Side-chain swaps in an antibody Fv against a DUF995 domain-containing protein

The target is a DUF995 domain-containing protein from Hyphomicrobiales, with this sequence: MRRLLQVLPLAALAAASPAQAVDQLDGPAIRRAFEGNTVSGRYTNGGVFTEYHHVDGRALGHNGWQPNRDACWTTRASDVCYYYGPQENRTVHCFTVELSNKLYVLRNRSNGQINALASIEPGNPRSHGDGGEPWHCDGLISRAKPQPLTPRPAALRAPPADR

The starting Fv, numbered sequentially along each chain, is: VH: QVQLQESGPGLVKPSETLSLTCTVSGGSISDGLWSWIRQPPGKGLEWIGYIYASELTVYNPSLRSRVTISVDTSKNQFSLKLSSVTAADTAVYYCAREELGRSAAHRWFLIWGQGTMVTVSS VL: DIQMTQSPSSLSASVGDRVTITCQASQDIGNYLNWYQQKPGKAPKLLIYDASKLQTGVPSRFSGSGSGTDFTFTISSLQPEDIATYYCQQSRDFPATFGLGTKVDIK

Structure prediction before any mutation:
Amino acid sequence: MRRLLQVLPLAALAAASPAQAVDQLDGPAIRRAFEGNTVSGRYTNGGVFTEYHHVDGRALGHNGWQPNRDACWTTRASDVCYYYGPQENRTVHCFTVELSNKLYVLRNRSNGQINALASIEPGNPRSHGDGGEPWHCDGLISRAKPQPLTPRPAALRAPPADR
Amino acid sequence: QVQLQESGPGLVKPSETLSLTCTVSGGSISDGLWSWIRQPPGKGLEWIGYIYASELTVYNPSLRSRVTISVDTSKNQFSLKLSSVTAADTAVYYCAREELGRSAAHRWFLIWGQGTMVTVSS
Amino acid sequence: DIQMTQSPSSLSASVGDRVTITCQASQDIGNYLNWYQQKPGKAPKLLIYDASKLQTGVPSRFSGSGSGTDFTFTISSLQPEDIATYYCQQSRDFPATFGLGTKVDIK
């Protein structure tokens, strides 16, 4: 789901507006908000998602269609990055994060377009876990993997919709 | 408390563009998901689309090719334009603010304008 | 699009009666379902969100239940001021879609 039409960003962007109510978060601020918590919301095509951000770098969620049991996440200086996708074609996806009121806005790093609108739920209220599946994070985090734990699976997706 | 009021012409000729404005008071247009919803006389409700932050629009696929929703931040207003109207576009048009639950995936239309009737007729 | 089928399309009942309205989704929508009341000439008013949660200020005689595809809205003791049309609305997928409404009258 990597589409790009959606917004009149341009005209509305008359971006000269100084009355902006958004805070763009740096990596440490994103980590403080996401780590140990569940990010939940909708992609711009309307699809729902939930994703628990484990302190060890696992990203365990559900994208409305299937769980994601082996994704991982980390922050960089100014964004958050995830490593997921089909095992034969797994890639890194990075997003900037803005906070407007209580709403987190995730933007694709690659094109600046809004990818999702989300909120933070404390902890892991949906008990997302990895289901004992091997954790594959070499494309994002170069450290040794933690030992598998008892938690269970989750997922993130980009279904059909461009989505 | 946030309040919404629709305004615009009540009569539009076929093939022309329907244009409505919703004035937001008691809150900032920057702080919400702002929707248009319509209801043909004696019939059910149809969601048209929403705009967030003057930037992200999402439209009902059935209307997407004819709809533009935009924001004027300086007037604290958002607008609907629906092009190439026909008699089938005759309806009461509502603006509404969506509210989000504990999860931003759960949404509902909590705050509504009073509605404005638009008739498409020769 | 997710289609919402409401039943009945209309009903008449006496003051004090229990009224039940059903709503069926064309696919699983979890608890992403809301109920609205609309009086003639007025905008819809939210009564129930997330299938079963009562909006602030709404009388407790109104309730909702269900998940997945089948949902029920109940007025435990119908009052004269409850004459209205009631709509269900799914918020699972875009576009948001509504049932066709159930008109409730007092006989």

All structures and binding outcomes here are computed, and none is measured.

Trial 1 makes the heavy-chain swap L100R in CDR-H3, where the leucine only grazes target L103. Computed binding drops sharply, and the starting design remains the running best. The model finds no reliable placement for the variant. A charged side chain probably sits poorly beside this nonpolar part of the target.

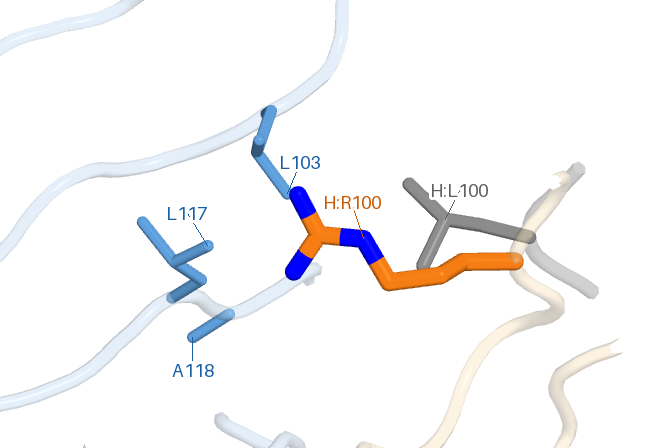
Heavy-chain L100R, overlaid on the earlier design's pose near target L103, L117 and A118, with the old side chain gray, the new one orange and target residues blue. The close-ups each come from a single predicted structure, whose polar contacts are dashed; the discussion ignores those that don't recur across predictions.

Trial 2 tests heavy-chain A104I. This CDR-H3 alanine rests against target A118 and forms a backbone hydrogen bond with target S119. By the model, the variant is far less likely to bind, and the swap is dropped. Its binding arrangement is uncertain, but a branched side chain may not fit where the loop lies so close to the target strand.

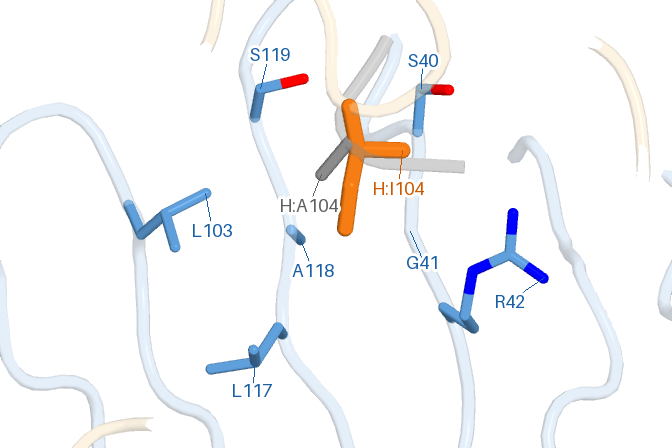
Heavy-chain A104I with target S40, G41, R42, L103 and L117 to S119.

In trial 3, heavy-chain S54W replaces a CDR-H2 serine that has no lasting contact with the target. Computed binding goes down steeply, so the serine stays. No dependable complex emerges, and the contacts offer no explanation.

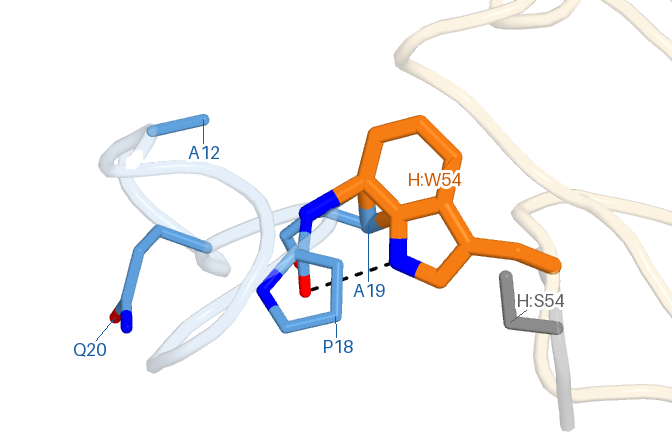
Heavy-chain S54W with target A12, P18, A19 and Q20.

Trial 4 introduces light-chain S91N in CDR-L3, where the serine's backbone hydrogen-bonds to target R42. Computed binding goes up, and this variant becomes the running best. The asparagine keeps the same bond and adds no contact, leaving the gain unexplained, though it might help shape the loop.

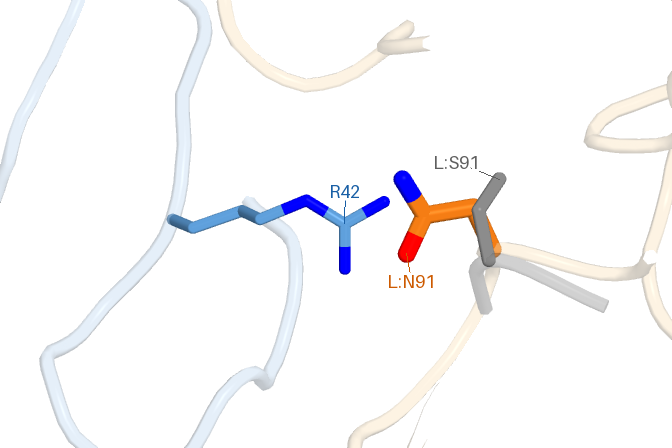
Light-chain S91N beside target R42.

Trial 5 combines heavy-chain V58H and H106Y. The CDR-H2 valine brushes target T44, and the CDR-H3 histidine brushes target R126. The model makes this pair less likely to bind, and neither swap is kept. Heavy-chain H58 hydrogen-bonds to the backbone of target T44 and N45 and leans on N45, while heavy-chain Y106 stays in marginal contact with target R126. Heavy-chain S103 also regains a hydrogen bond to target S40. Added contacts thus need not improve the prediction, and the loss cannot be assigned to either swap.

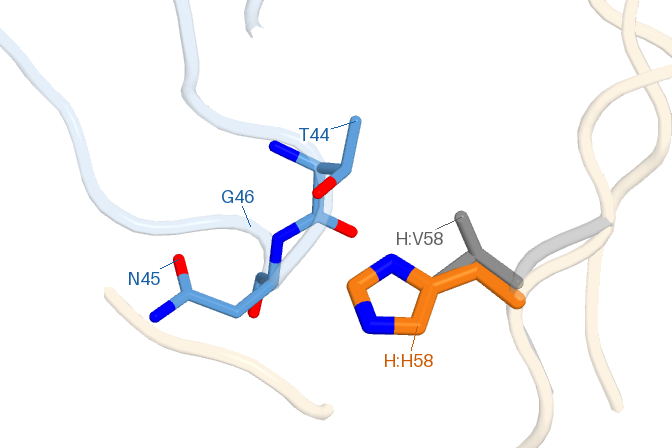
Heavy-chain V58H with target T44, N45 and G46.

Trial 6 pairs heavy-chain L33G with light-chain N91I. The CDR-H1 leucine lightly touches target L103 and L117, and the asparagine holds the backbone bond to target R42. Computed binding falls a long way, and both swaps are discarded. The model cannot place this variant with confidence. Removing a nonpolar side chain from the leucine patch could be responsible, as could adding one near the arginine.

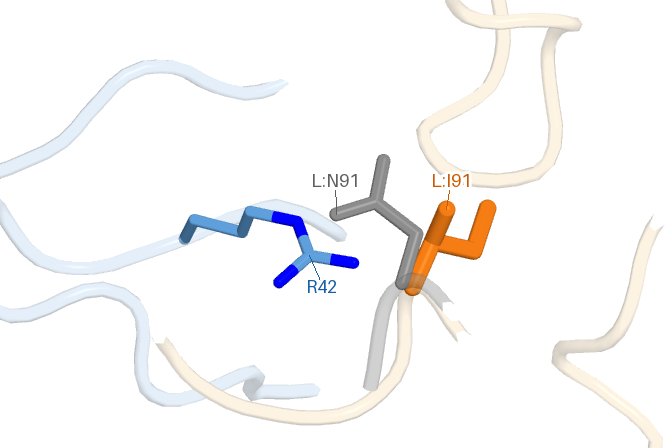
Light-chain N91I, overlaid on the earlier design's pose beside target R42.

Trial 7 makes the heavy-chain swap L100F, replacing a leucine that lies against target L103 in the running best. The variant is more likely to bind, by the model, and is carried forward. The phenylalanine spreads across target K102, L103 and S119, and heavy-chain S103 picks up its bond to target S40. Together with the arginine result, this suggests that the position has room for a large side chain but prefers a nonpolar one.

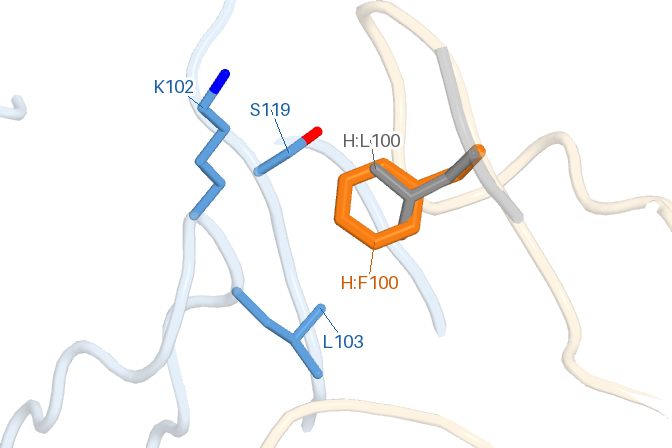
Heavy-chain L100F with target K102, L103 and S119.

Trial 8 tests heavy-chain D31S in CDR-H1, where the aspartate lies against target N101. Computed binding is essentially unchanged, and the aspartate is retained. Serine makes the same contact, so the negative charge appears to matter little in this design.

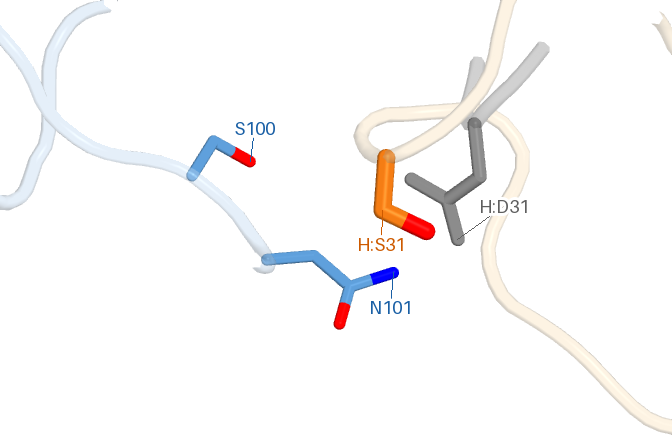
Heavy-chain D31S near target S100 and N101.

In trial 9, light-chain F94L replaces a CDR-L3 phenylalanine that now only skims target N45 and G46. Computed binding holds about level, and the running best stands. The leucine settles against target G46, suggesting that this contact does not require an aromatic ring.

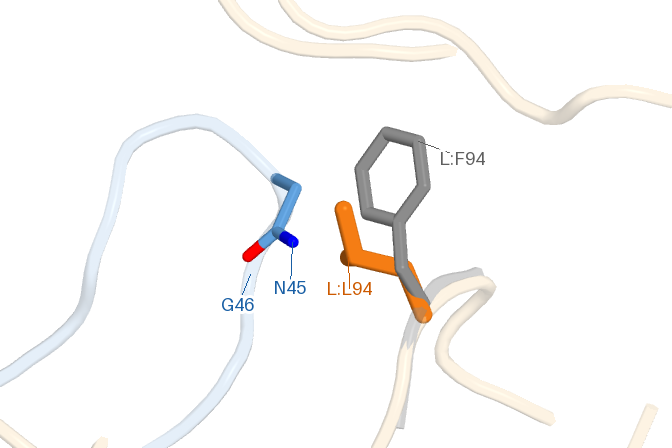
Light-chain F94L with target N45 and G46.

Trial 10 combines heavy-chain L33I and R102E. The leucine makes slight contact with target L117, and the CDR-H3 arginine forms a backbone hydrogen bond with target S119. Computed binding rises, and both swaps enter the running best. Heavy-chain I33 nestles against target L103 and L117. Heavy-chain E102 keeps the backbone bond, although it sits near the like charge of target E121. Elsewhere in the heavy chain, D31 trades its contact with target N101 for a hydrogen bond to target S100, F100 gains a backbone bond to target K102, and R107 stops resting on target R42. Closer nonpolar packing is a plausible reason for the gain, but neither swap is tested alone.

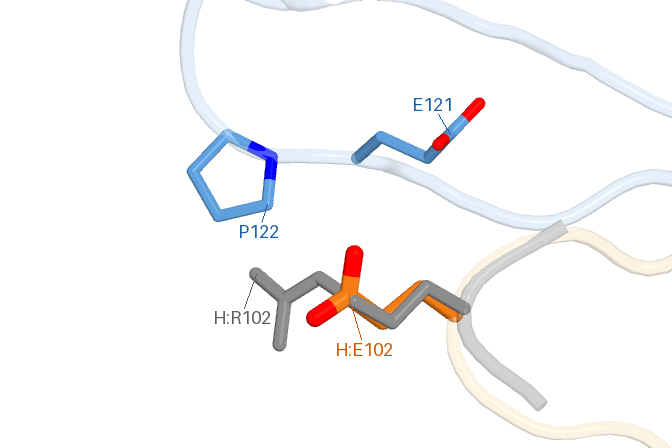
Heavy-chain R102E near target E121 and P122.

Trial 11 makes the heavy-chain swap I33Y at the isoleucine contacting target L103 and L117. The model rates the variant much less likely to bind, so isoleucine stays. Tyrosine reaches both leucines, and heavy-chain D31 gains packing and a hydrogen bond with target N101. However, heavy-chain Y52 loses target I114, heavy-chain L56 loses target L117, and heavy-chain F100 loses its backbone bond to target K102. The larger ring probably crowds its neighbors away from the patch.

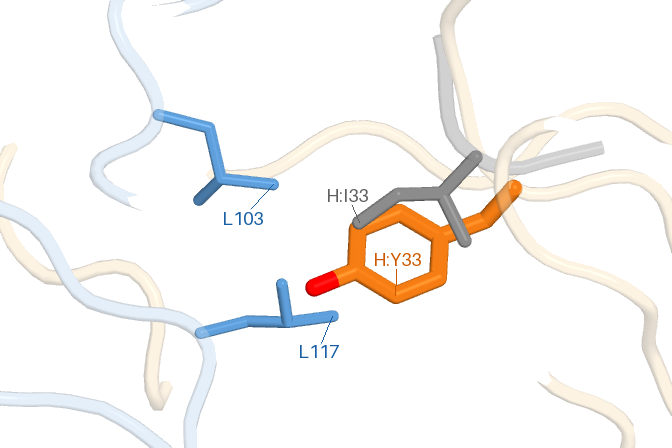
Heavy-chain I33Y with target L103 and L117.

Trial 12 tests heavy-chain E102Y, replacing the glutamate that bonds through its backbone to target S119 and lies near target E121. Computed binding goes down, and the swap is set aside. The tyrosine preserves the backbone bond and lies against target E121, while light-chain F94 loses a contact with target R42. Removing the apparent charge repulsion brings no benefit, and the contacts do not clearly account for the decline.

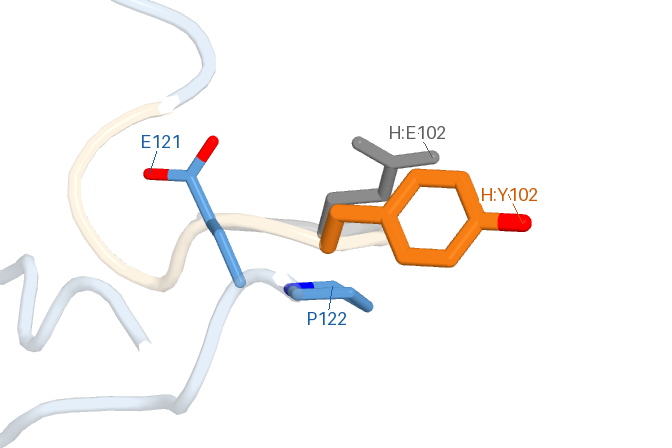
Heavy-chain E102Y near target E121 and P122.

Trial 13 introduces heavy-chain Y50F in CDR-H2, where the tyrosine just reaches target L117. Computed binding scarcely moves, and the tyrosine remains. The phenylalanine has no persistent target contact, so the hydroxyl seems to contribute little.

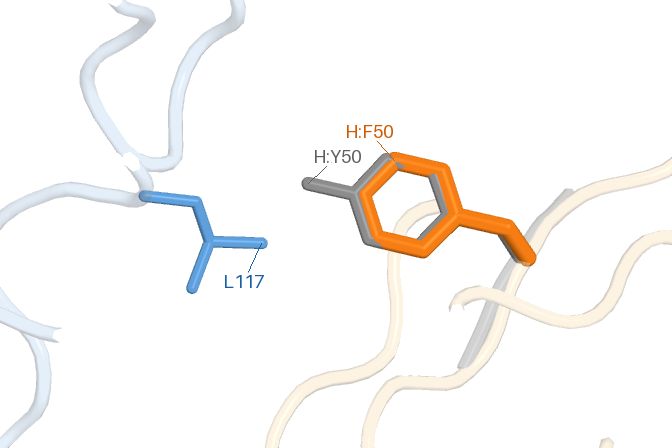
Heavy-chain Y50F near target L117.

In trial 14, light-chain Y32W replaces the CDR-L1 tyrosine resting on target V48. By the model, the variant is about as likely to bind as the running best, and it is not adopted. The tryptophan only glances off target R42 and V48, so its extra surface apparently goes unused.

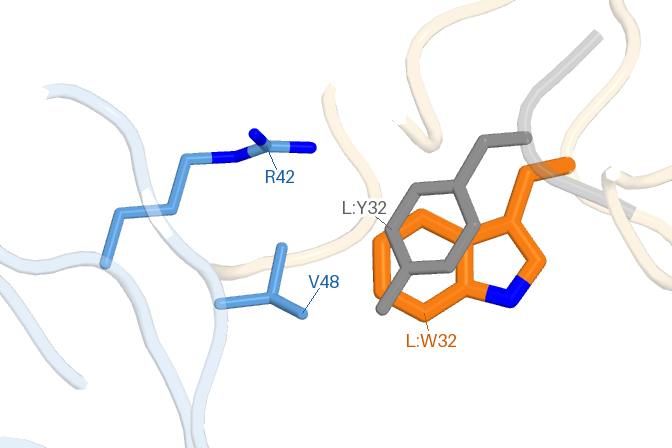
Light-chain Y32W with target R42 and V48.

Trial 15 pairs heavy-chain S103K and A105Y in CDR-H3. The serine hydrogen-bonds to target S40 and touches target E121. The alanine sits against target G41 and V48 and makes a backbone bond to target R42. Computed binding plunges, and neither swap is kept. No trustworthy arrangement is predicted. As with heavy-chain A104I, added bulk may hold the loop away from the target strands, though either swap or both could be the cause.

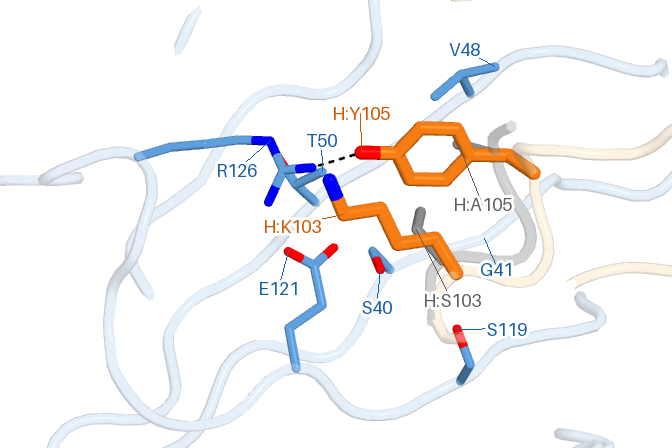
Heavy-chain S103K and A105Y with target S40, G41, V48, T50, S119, E121 and R126.

The best design overall comes from trial 10 and carries light-chain S91N with heavy-chain L33I, L100F and R102E. Its modelled interface is confident, and it is predicted to be far more likely to bind than the start. Its sequence is: VH: QVQLQESGPGLVKPSETLSLTCTVSGGSISDGIWSWIRQPPGKGLEWIGYIYASELTVYNPSLRSRVTISVDTSKNQFSLKLSSVTAADTAVYYCAREEFGESAAHRWFLIWGQGTMVTVSS VL: DIQMTQSPSSLSASVGDRVTITCQASQDIGNYLNWYQQKPGKAPKLLIYDASKLQTGVPSRFSGSGSGTDFTFTISSLQPEDIATYYCQQNRDFPATFGLGTKVDIK

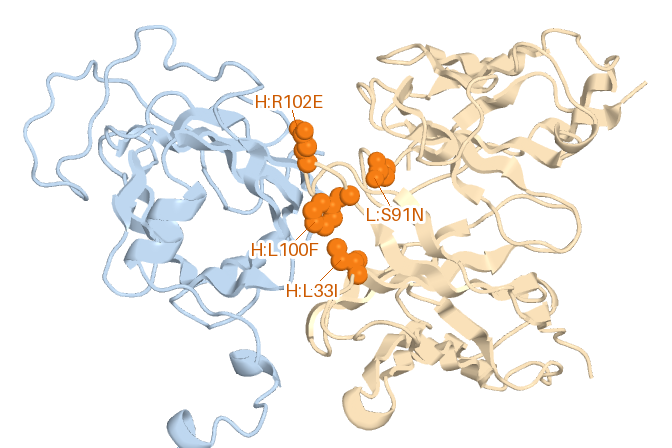
The whole final complex, with the target pale blue, the binder pale orange and side chains that differ from the start shown as orange spheres.

The predictions favor nonpolar cover for the target patch of L103, V105, I114 and L117, supplied by heavy-chain I33, Y52, L56 and F100. Heavy-chain position 100 suits a nonpolar aromatic, whereas position 33 suits a medium aliphatic side chain. At the patch's edge, heavy-chain E55, never varied here, forms a salt bridge with target R107.

The predictions also favor small side chains at heavy-chain positions 103 to 105, where CDR-H3 hydrogen-bonds to target S40, R42 and S119. At heavy-chain 102, the backbone bond survives every residue tried, and glutamate fares better than tyrosine. Target R42 takes further backbone bonds from light-chain 91 and 92, with asparagine preferred to serine at 91. Heavy-chain 31 and 50 and light-chain 32 and 94 tolerate the swaps tested without a predicted gain. In the heavy chain, the model argues against arginine at 100, tyrosine at 33, tryptophan at 54 and added bulk at 103 to 105.